Student: The site mixes aspartates and exposed backbone with a few greasy side chains. How does a binder satisfy polar groups that water already serves well? The target is a lipocalin-like domain-containing protein from an unclassified Flavobacterium.

Target: MKKITYFLLALAGCMWAGCSSDDDGNNNNQNADIVGTYRMTAFNSPTAIDYDDDGDSSVNMMTESDCYNNTVMTLNEDGTFTSTYNGVGISSGVSSCASSVNSSGTWTRTGNTIATTTTAGGSGTNSWTWNSSGTTLSRTQANAQYPSINATTGDFEYGTGNVGYTYTLQ

Starting nanobody: QVKLEESGGGLVQAGGSLRLSCAASGRISSHYDMGWFRQTPGKERELVAAIRLKNDRIHYADSVKGRFTISRDNAKSTVYLQMNSLKPEDTAVYYCAALSYTSSDEYWGPGTQVTVSS

Tutor: Any group stripped of water needs a well-placed replacement partner. Every structure and binding verdict here is computed, not measured. Numbering runs sequentially along each chain, and each design changes the parent, the best nanobody so far.

Student: Asp33 in CDR1 grazes target Val94 and its neighbors, while Tyr101 in CDR3 lies against target Ser95 and Phe156. Are Asp33→Thr and Tyr101→Asn beneficial, detrimental or neutral?

Tutor: Beneficial, by prediction, and both carry forward. Thr33 meets target Val94. Asn101 keeps the tyrosine's partners and adds hydrogen bonds with target Tyr51, Ser65 and Ser95. A compact amide may suit this spot, though either change could be responsible.

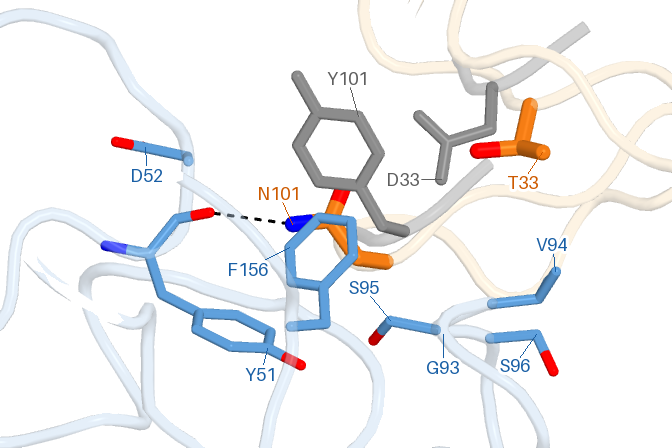
Asp33→Thr and Tyr101→Asn near target Tyr51, Val94 and Phe156, with old side chains gray, new ones orange and target residues blue. Only one of the repeated predictions is pictured each time, with dashes for its possible hydrogen bonds; a bond that most other predictions lack is treated as absent in the text.

Student: Is Asn101→Phe, replacing that amide at the target's Tyr51 backbone, a downgrade?

Tutor: Yes, a predicted downgrade. Phenylalanine still touches target Ser95 and Phe156, but the hydrogen bonds vanish, suggesting that packing alone cannot replace them.

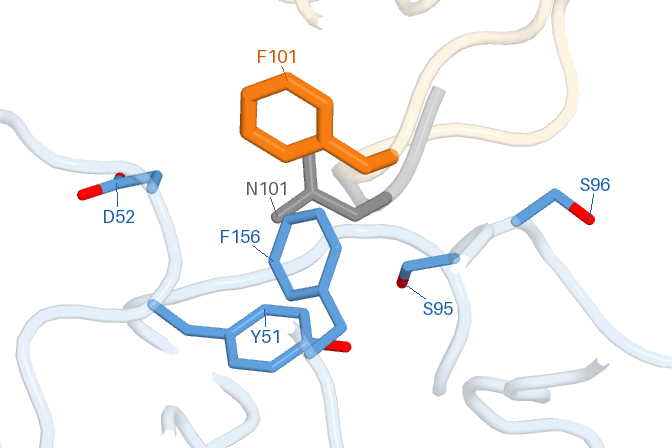
Asn101→Phe near target Tyr51, Ser95 and Phe156.

Student: Arg57 in CDR2 pairs with target Asp155, Asn101 bonds to target Tyr51, and Thr102 to target Asp66. Do Arg57→Tyr, Asn101→Ser and Thr102→Arg compromise recognition?

Tutor: Yes, modelled recognition suffers. Tyr57 trades the salt bridge for a hydrogen bond. Arg102 forms a bridge with target Asp52, but the Tyr51 and Asp66 bonds disappear. The new charge pair apparently cannot cover the combined losses.

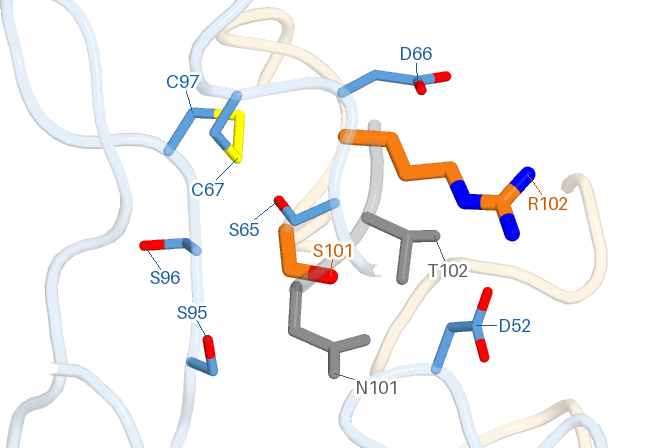
Asn101→Ser and Thr102→Arg near target Asp52, Ser65 and Asp66.

Student: His59 in CDR2 rests on target Gly93. Does His59→Asn hurt binding?

Tutor: No, it is predicted to help, and joins the parent. Asn59 hydrogen-bonds to the target's Ser92 backbone and Asp155 while touching Gly93 and Val94. The smaller amide probably fits between these polar partners more easily.

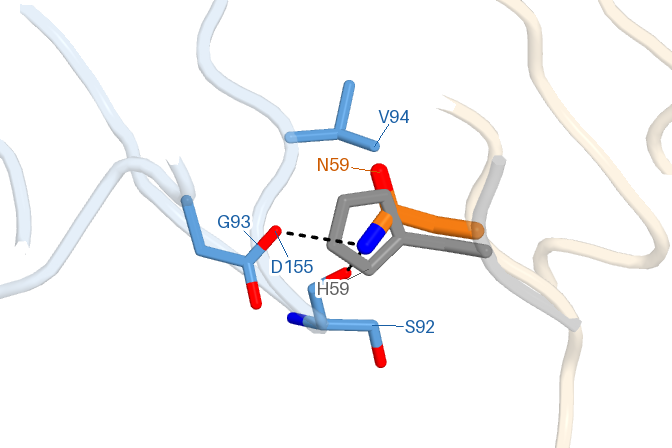
His59→Asn near target Ser92, Gly93, Val94 and Asp155.

Student: Ile58 has no lasting target contact, while Asn59 and Asn101 bond to target Asp155 and Tyr51. Do Ile58→Leu, Asn59→His and Asn101→Tyr give a stronger partner?

Tutor: No, a much weaker one in the predictions. Leu58 also stays clear, both those bonds go, and Ser100 loses its backbone bond to target Cys97. Removing the amides is the likely cause, though leucine may contribute.

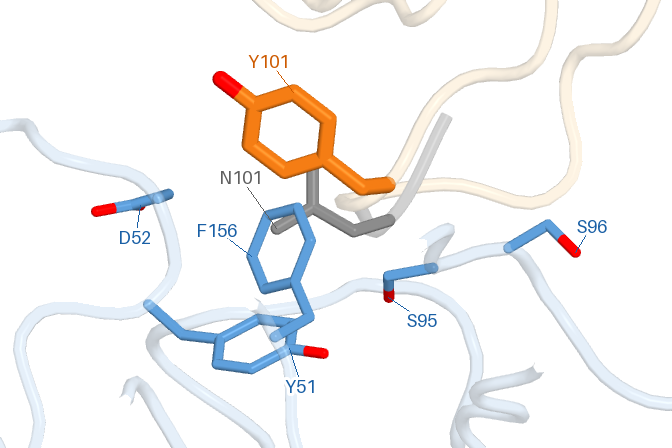
Asn101→Tyr near target Tyr51, Ser95 and Phe156.

Student: Do Asn59→His and Asn101→Tyr improve recognition alongside Thr102→Ile? That threonine touches target Asp52 and Ser65 and bonds to Asp66.

Tutor: No, predicted recognition worsens. Ile102 keeps those contacts, since the Asp66 bond uses only backbone. The amides' bonds to target Asp155 and Tyr51 are again missing, which may explain the decline.

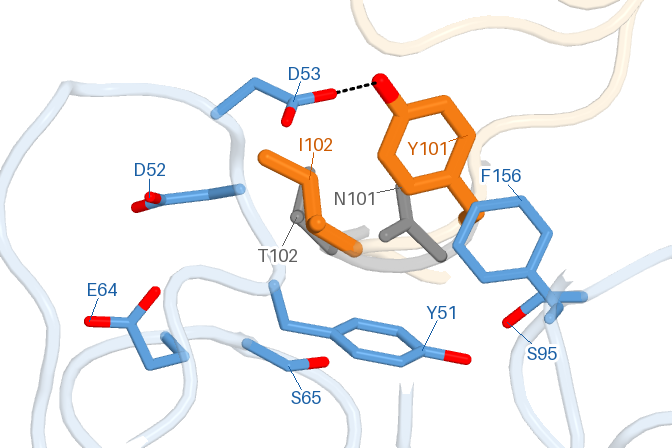
Asn101→Tyr and Thr102→Ile near target Tyr51, Asp52 and Ser65.

Student: Ser100 in CDR3 pairs backbone to backbone with target Cys97. How would you label Ser100→Gly?

Tutor: Strongly detrimental, as computed, with no reliable binding arrangement. Glycine could make the same bond, so its flexibility perhaps unsettles the loop.

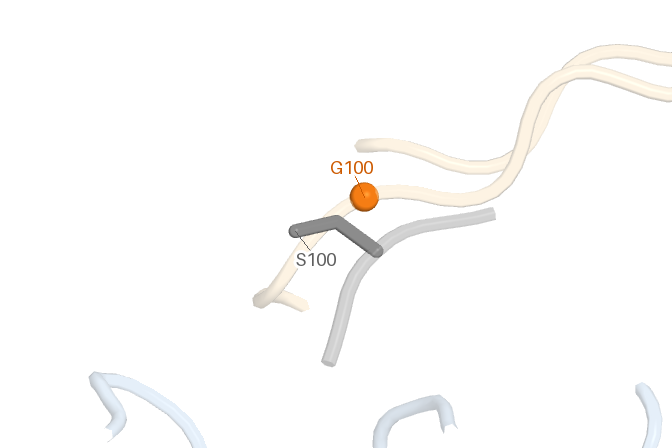
Ser100→Gly, with no target residue near enough to draw.

Student: Ser104 in CDR3 leans on target Cys97. Is Ser104→Tyr a step down?

Tutor: No, essentially a lateral move in the model, so serine stays. Tyrosine adds hydrogen bonds to target Cys67, Asn69 and Asn86. They may only repay the cost of displacing water.

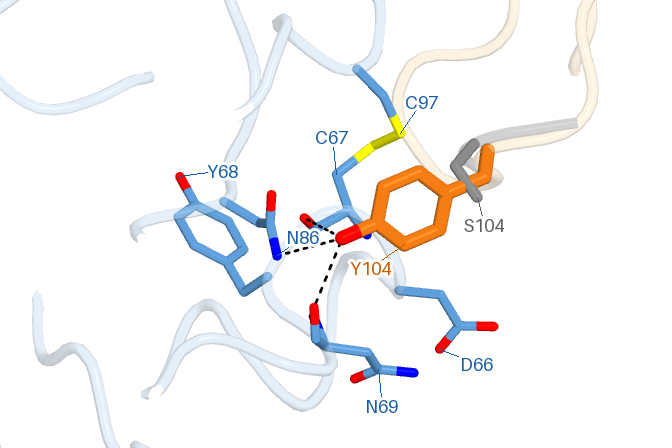
Ser104→Tyr near target Cys67, Asn69, Asn86 and Cys97.

Student: Asn59 links target Ser92 and Asp155, and Ser103 skims target Cys67 and Cys97. Do Asn59→Ser and Ser103→Leu impair recognition?

Tutor: Yes, it is predicted to decline. Ser59 seems too short to make the bonds, and Leu103 finds little to touch, though their effects cannot be separated.

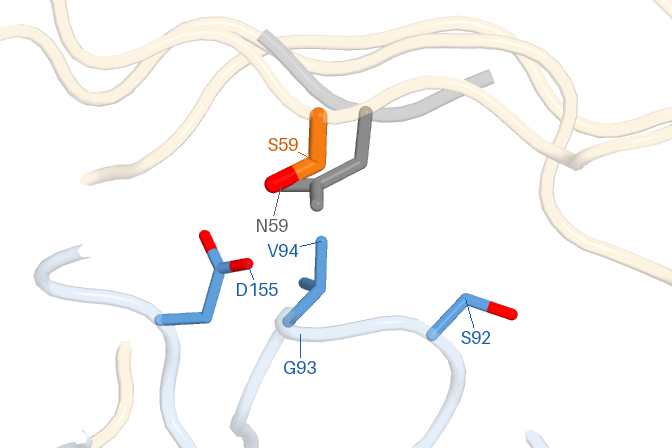
Asn59→Ser near target Ser92 and Asp155.

Student: Lys54 in CDR2 lies along target Asp53 and bonds to its backbone. Before I order Lys54→Asn, does it hurt?

Tutor: No, it is computed to be about neutral, and lysine remains. Asparagine also hydrogen-bonds to Asp53, so positive charge seems dispensable here.

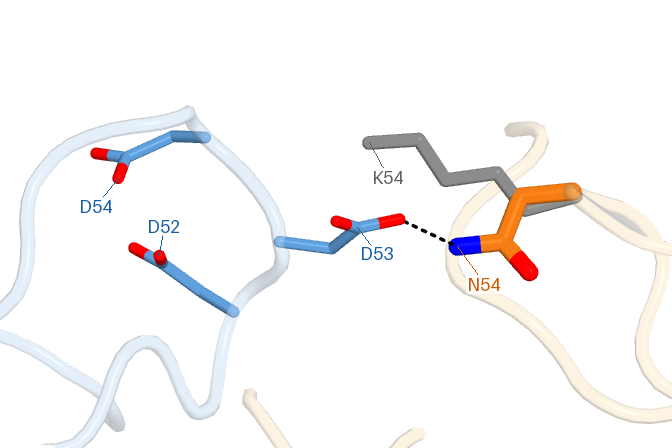
Lys54→Asn near target Asp52, Asp53 and Asp54.

Student: Leu99 in CDR3 sits against target Ser96. Does Leu99→Asn make a stronger partner?

Tutor: No, a far weaker one by prediction, without a trustworthy placement. That small contact hardly explains it, and leucine may also support the loop's shape.

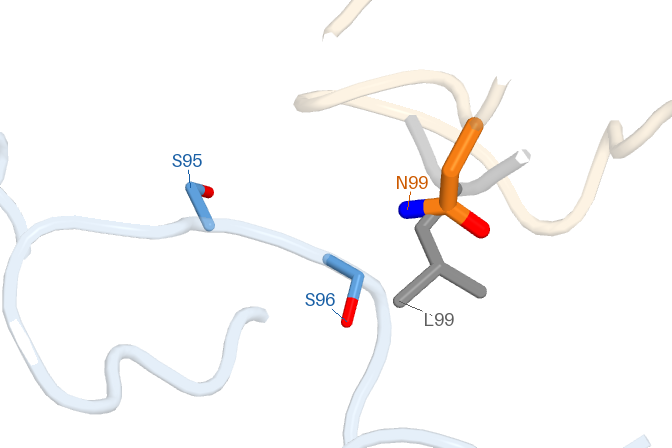
Leu99→Asn near target Ser95 and Ser96.

Student: Thr33 now just brushes target Val94, Ser103 skims the target cysteines, and Asn101 bonds to target Tyr51. Do Thr33→Asp, Asn101→Phe and Ser103→Gly improve recognition?

Tutor: No, modelled recognition worsens sharply, and no dependable complex emerges. Phenylalanine was already unfavorable alone, and added charge or flexibility may compound that.

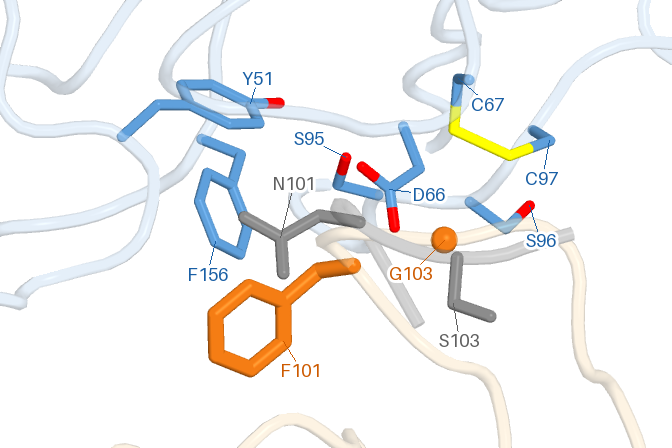
Asn101→Phe and Ser103→Gly near target Tyr51, Cys67, Cys97 and Phe156.

Student: Asn101 also nestles against target Ser95 and Phe156. Which label fits Asn101→Lys?

Tutor: Detrimental, the predictions say. Lysine keeps that packing and gains a salt bridge with target Asp53, but loses the Tyr51 bond, while Asn59 releases target Asp155. Precise hydrogen bonding seems worth more here than charge.

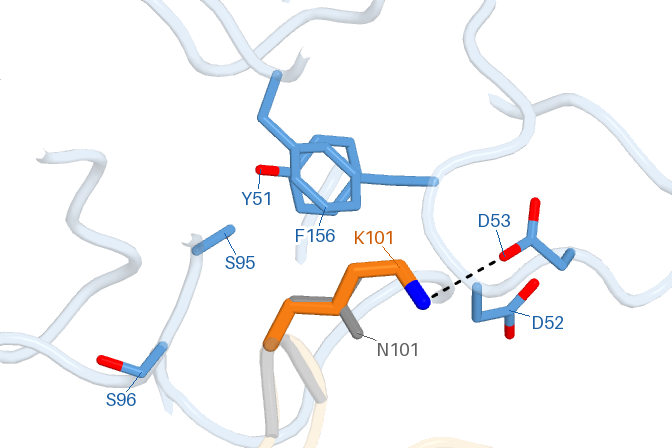
Asn101→Lys near target Tyr51, Asp53 and Phe156.

Student: Is Ser104→Pro, where serine touches target Cys97, a downgrade?

Tutor: No, a predicted upgrade, and it enters the parent. The contacts are unchanged and offer no explanation. Proline may stiffen CDR3 in a useful shape.

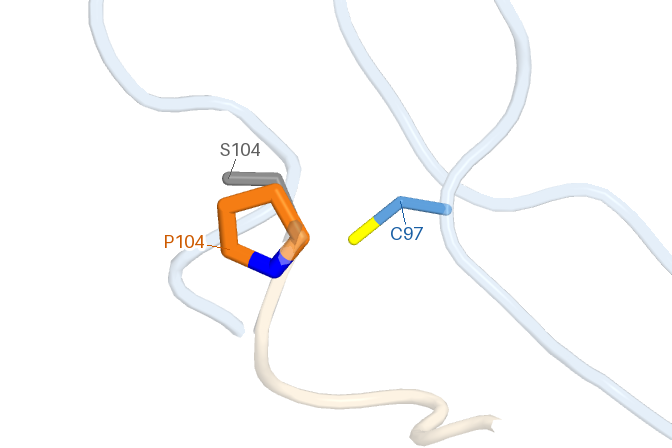
Ser104→Pro beside target Cys97.

Student: Ser100 bonds to target Cys97, which Glu106 scarcely reaches. Do Ser100→Asp and Glu106→Met compromise recognition?

Tutor: Yes, severely in the model. Met106 finds no steady partner, the Cys97 bond breaks, and Leu99 and Asn101 leave target Ser96 and Tyr51. Aspartate may distort the loop, but it is not tested alone.

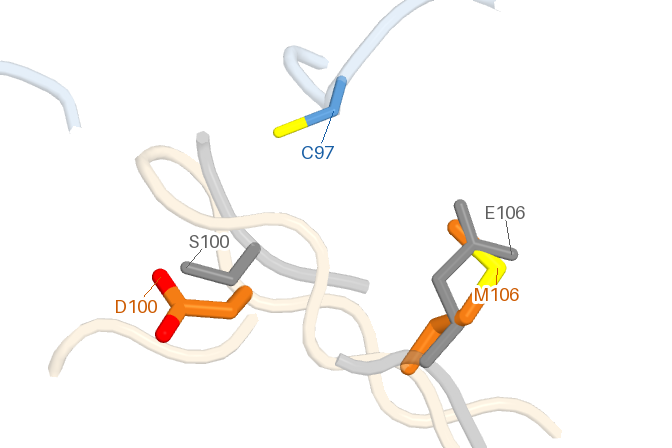
Ser100→Asp and Glu106→Met near target Cys97.

Student: Asn59 bonds to target Asp155, and Leu99 touches target Ser96. Do Asn59→Ser and Leu99→Ser hurt binding?

Tutor: Yes, predicted binding suffers greatly, leaving no credible pose. This echoes the earlier polar replacement of Leu99, although Ser59 may share the blame.

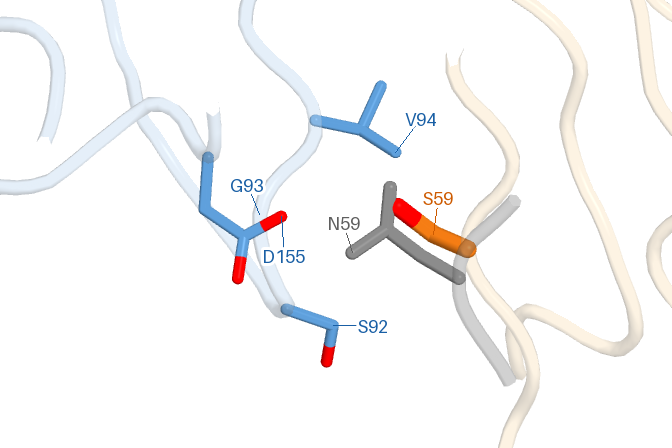
Asn59→Ser near target Ser92, Gly93, Val94 and Asp155.

Student: His31 in CDR1 grazes target Asp52, Arg57 engages target Thr153 and Asp155, and Ser103 skims the target cysteines. Do His31→Asn, Arg57→Lys and Ser103→Val give a stronger partner?

Tutor: Yes, a stronger one as computed, and all carry forward. Lys57 gives up the Thr153 bond but keeps the salt bridge and packs against target Gly154 and Asp155. Asn31 and Val103 make little or no contact. Lysine may fit more snugly, but no single change can be credited.

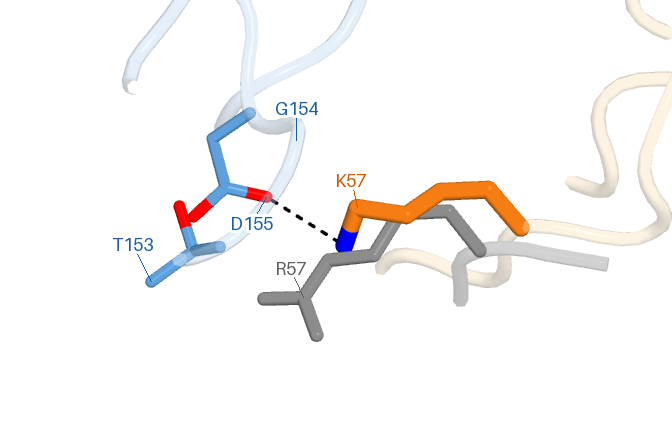
Arg57→Lys near target Thr153, Gly154 and Asp155.

Student: Arg52 in CDR2 bonds to the target's Gly154 backbone and lies on Phe156. Does Arg52→Leu improve recognition?

Tutor: No, it is predicted to worsen. Leucine keeps the ring contact but cannot make that bond. Lys54 and Asn101 also lose their bonds to target Asp53 and Tyr51, so arginine may help position its neighbors.

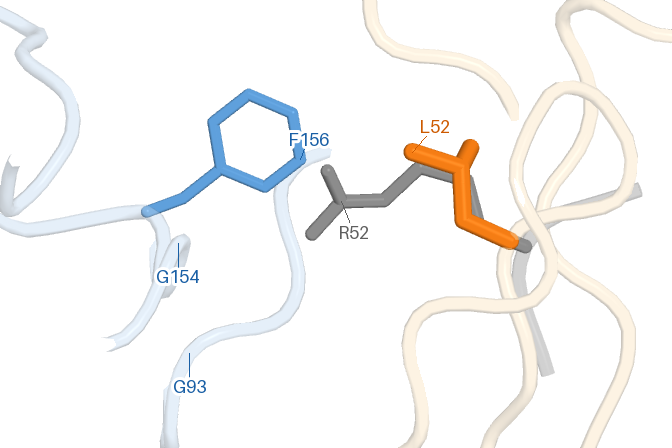
Arg52→Leu near target Gly93, Gly154 and Phe156.

Student: Which design comes out best overall?

Tutor: The one carrying His31→Asn, Asp33→Thr, Arg57→Lys, His59→Asn, Tyr101→Asn, Ser103→Val and Ser104→Pro. It is predicted to bind far better than the start, with a confidently modelled interface.

Final nanobody: QVKLEESGGGLVQAGGSLRLSCAASGRISSNYTMGWFRQTPGKERELVAAIRLKNDKINYADSVKGRFTISRDNAKSTVYLQMNSLKPEDTAVYYCAALSNTVPDEYWGPGTQVTVSS

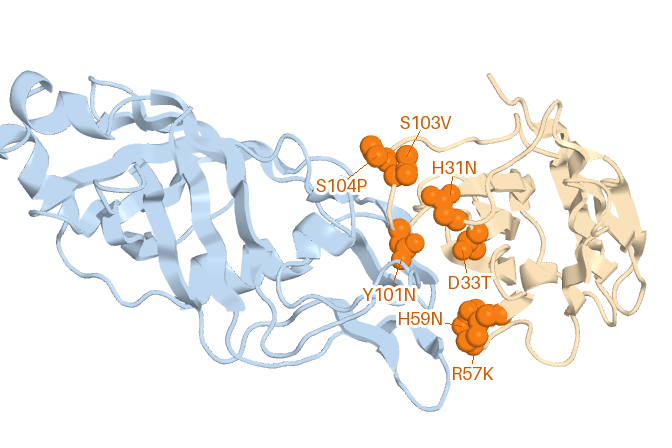
The final complex, with the target pale blue, the binder pale orange and side chains that differ from the start as orange spheres.

Student: So what does this target want?

Tutor: The predictions favor compact amides at binder positions 59 and 101, reaching target Asp155 and the backbones of Ser92 and Tyr51. They favor Arg52 at target Gly154 and Phe156, and the best design keeps a positive residue at 57 facing target Asp155. In CDR3 they favor hydrophobic Leu99, Pro104, and backbone pairing from Ser100 and Thr102 to target Cys97 and Asp66. Position 54 accepts either lysine or asparagine. They disfavor aromatic rings or lysine at 101, polar residues at 99, glycine at 100, and new salt bridges gained at the expense of hydrogen bonds to the target's backbone.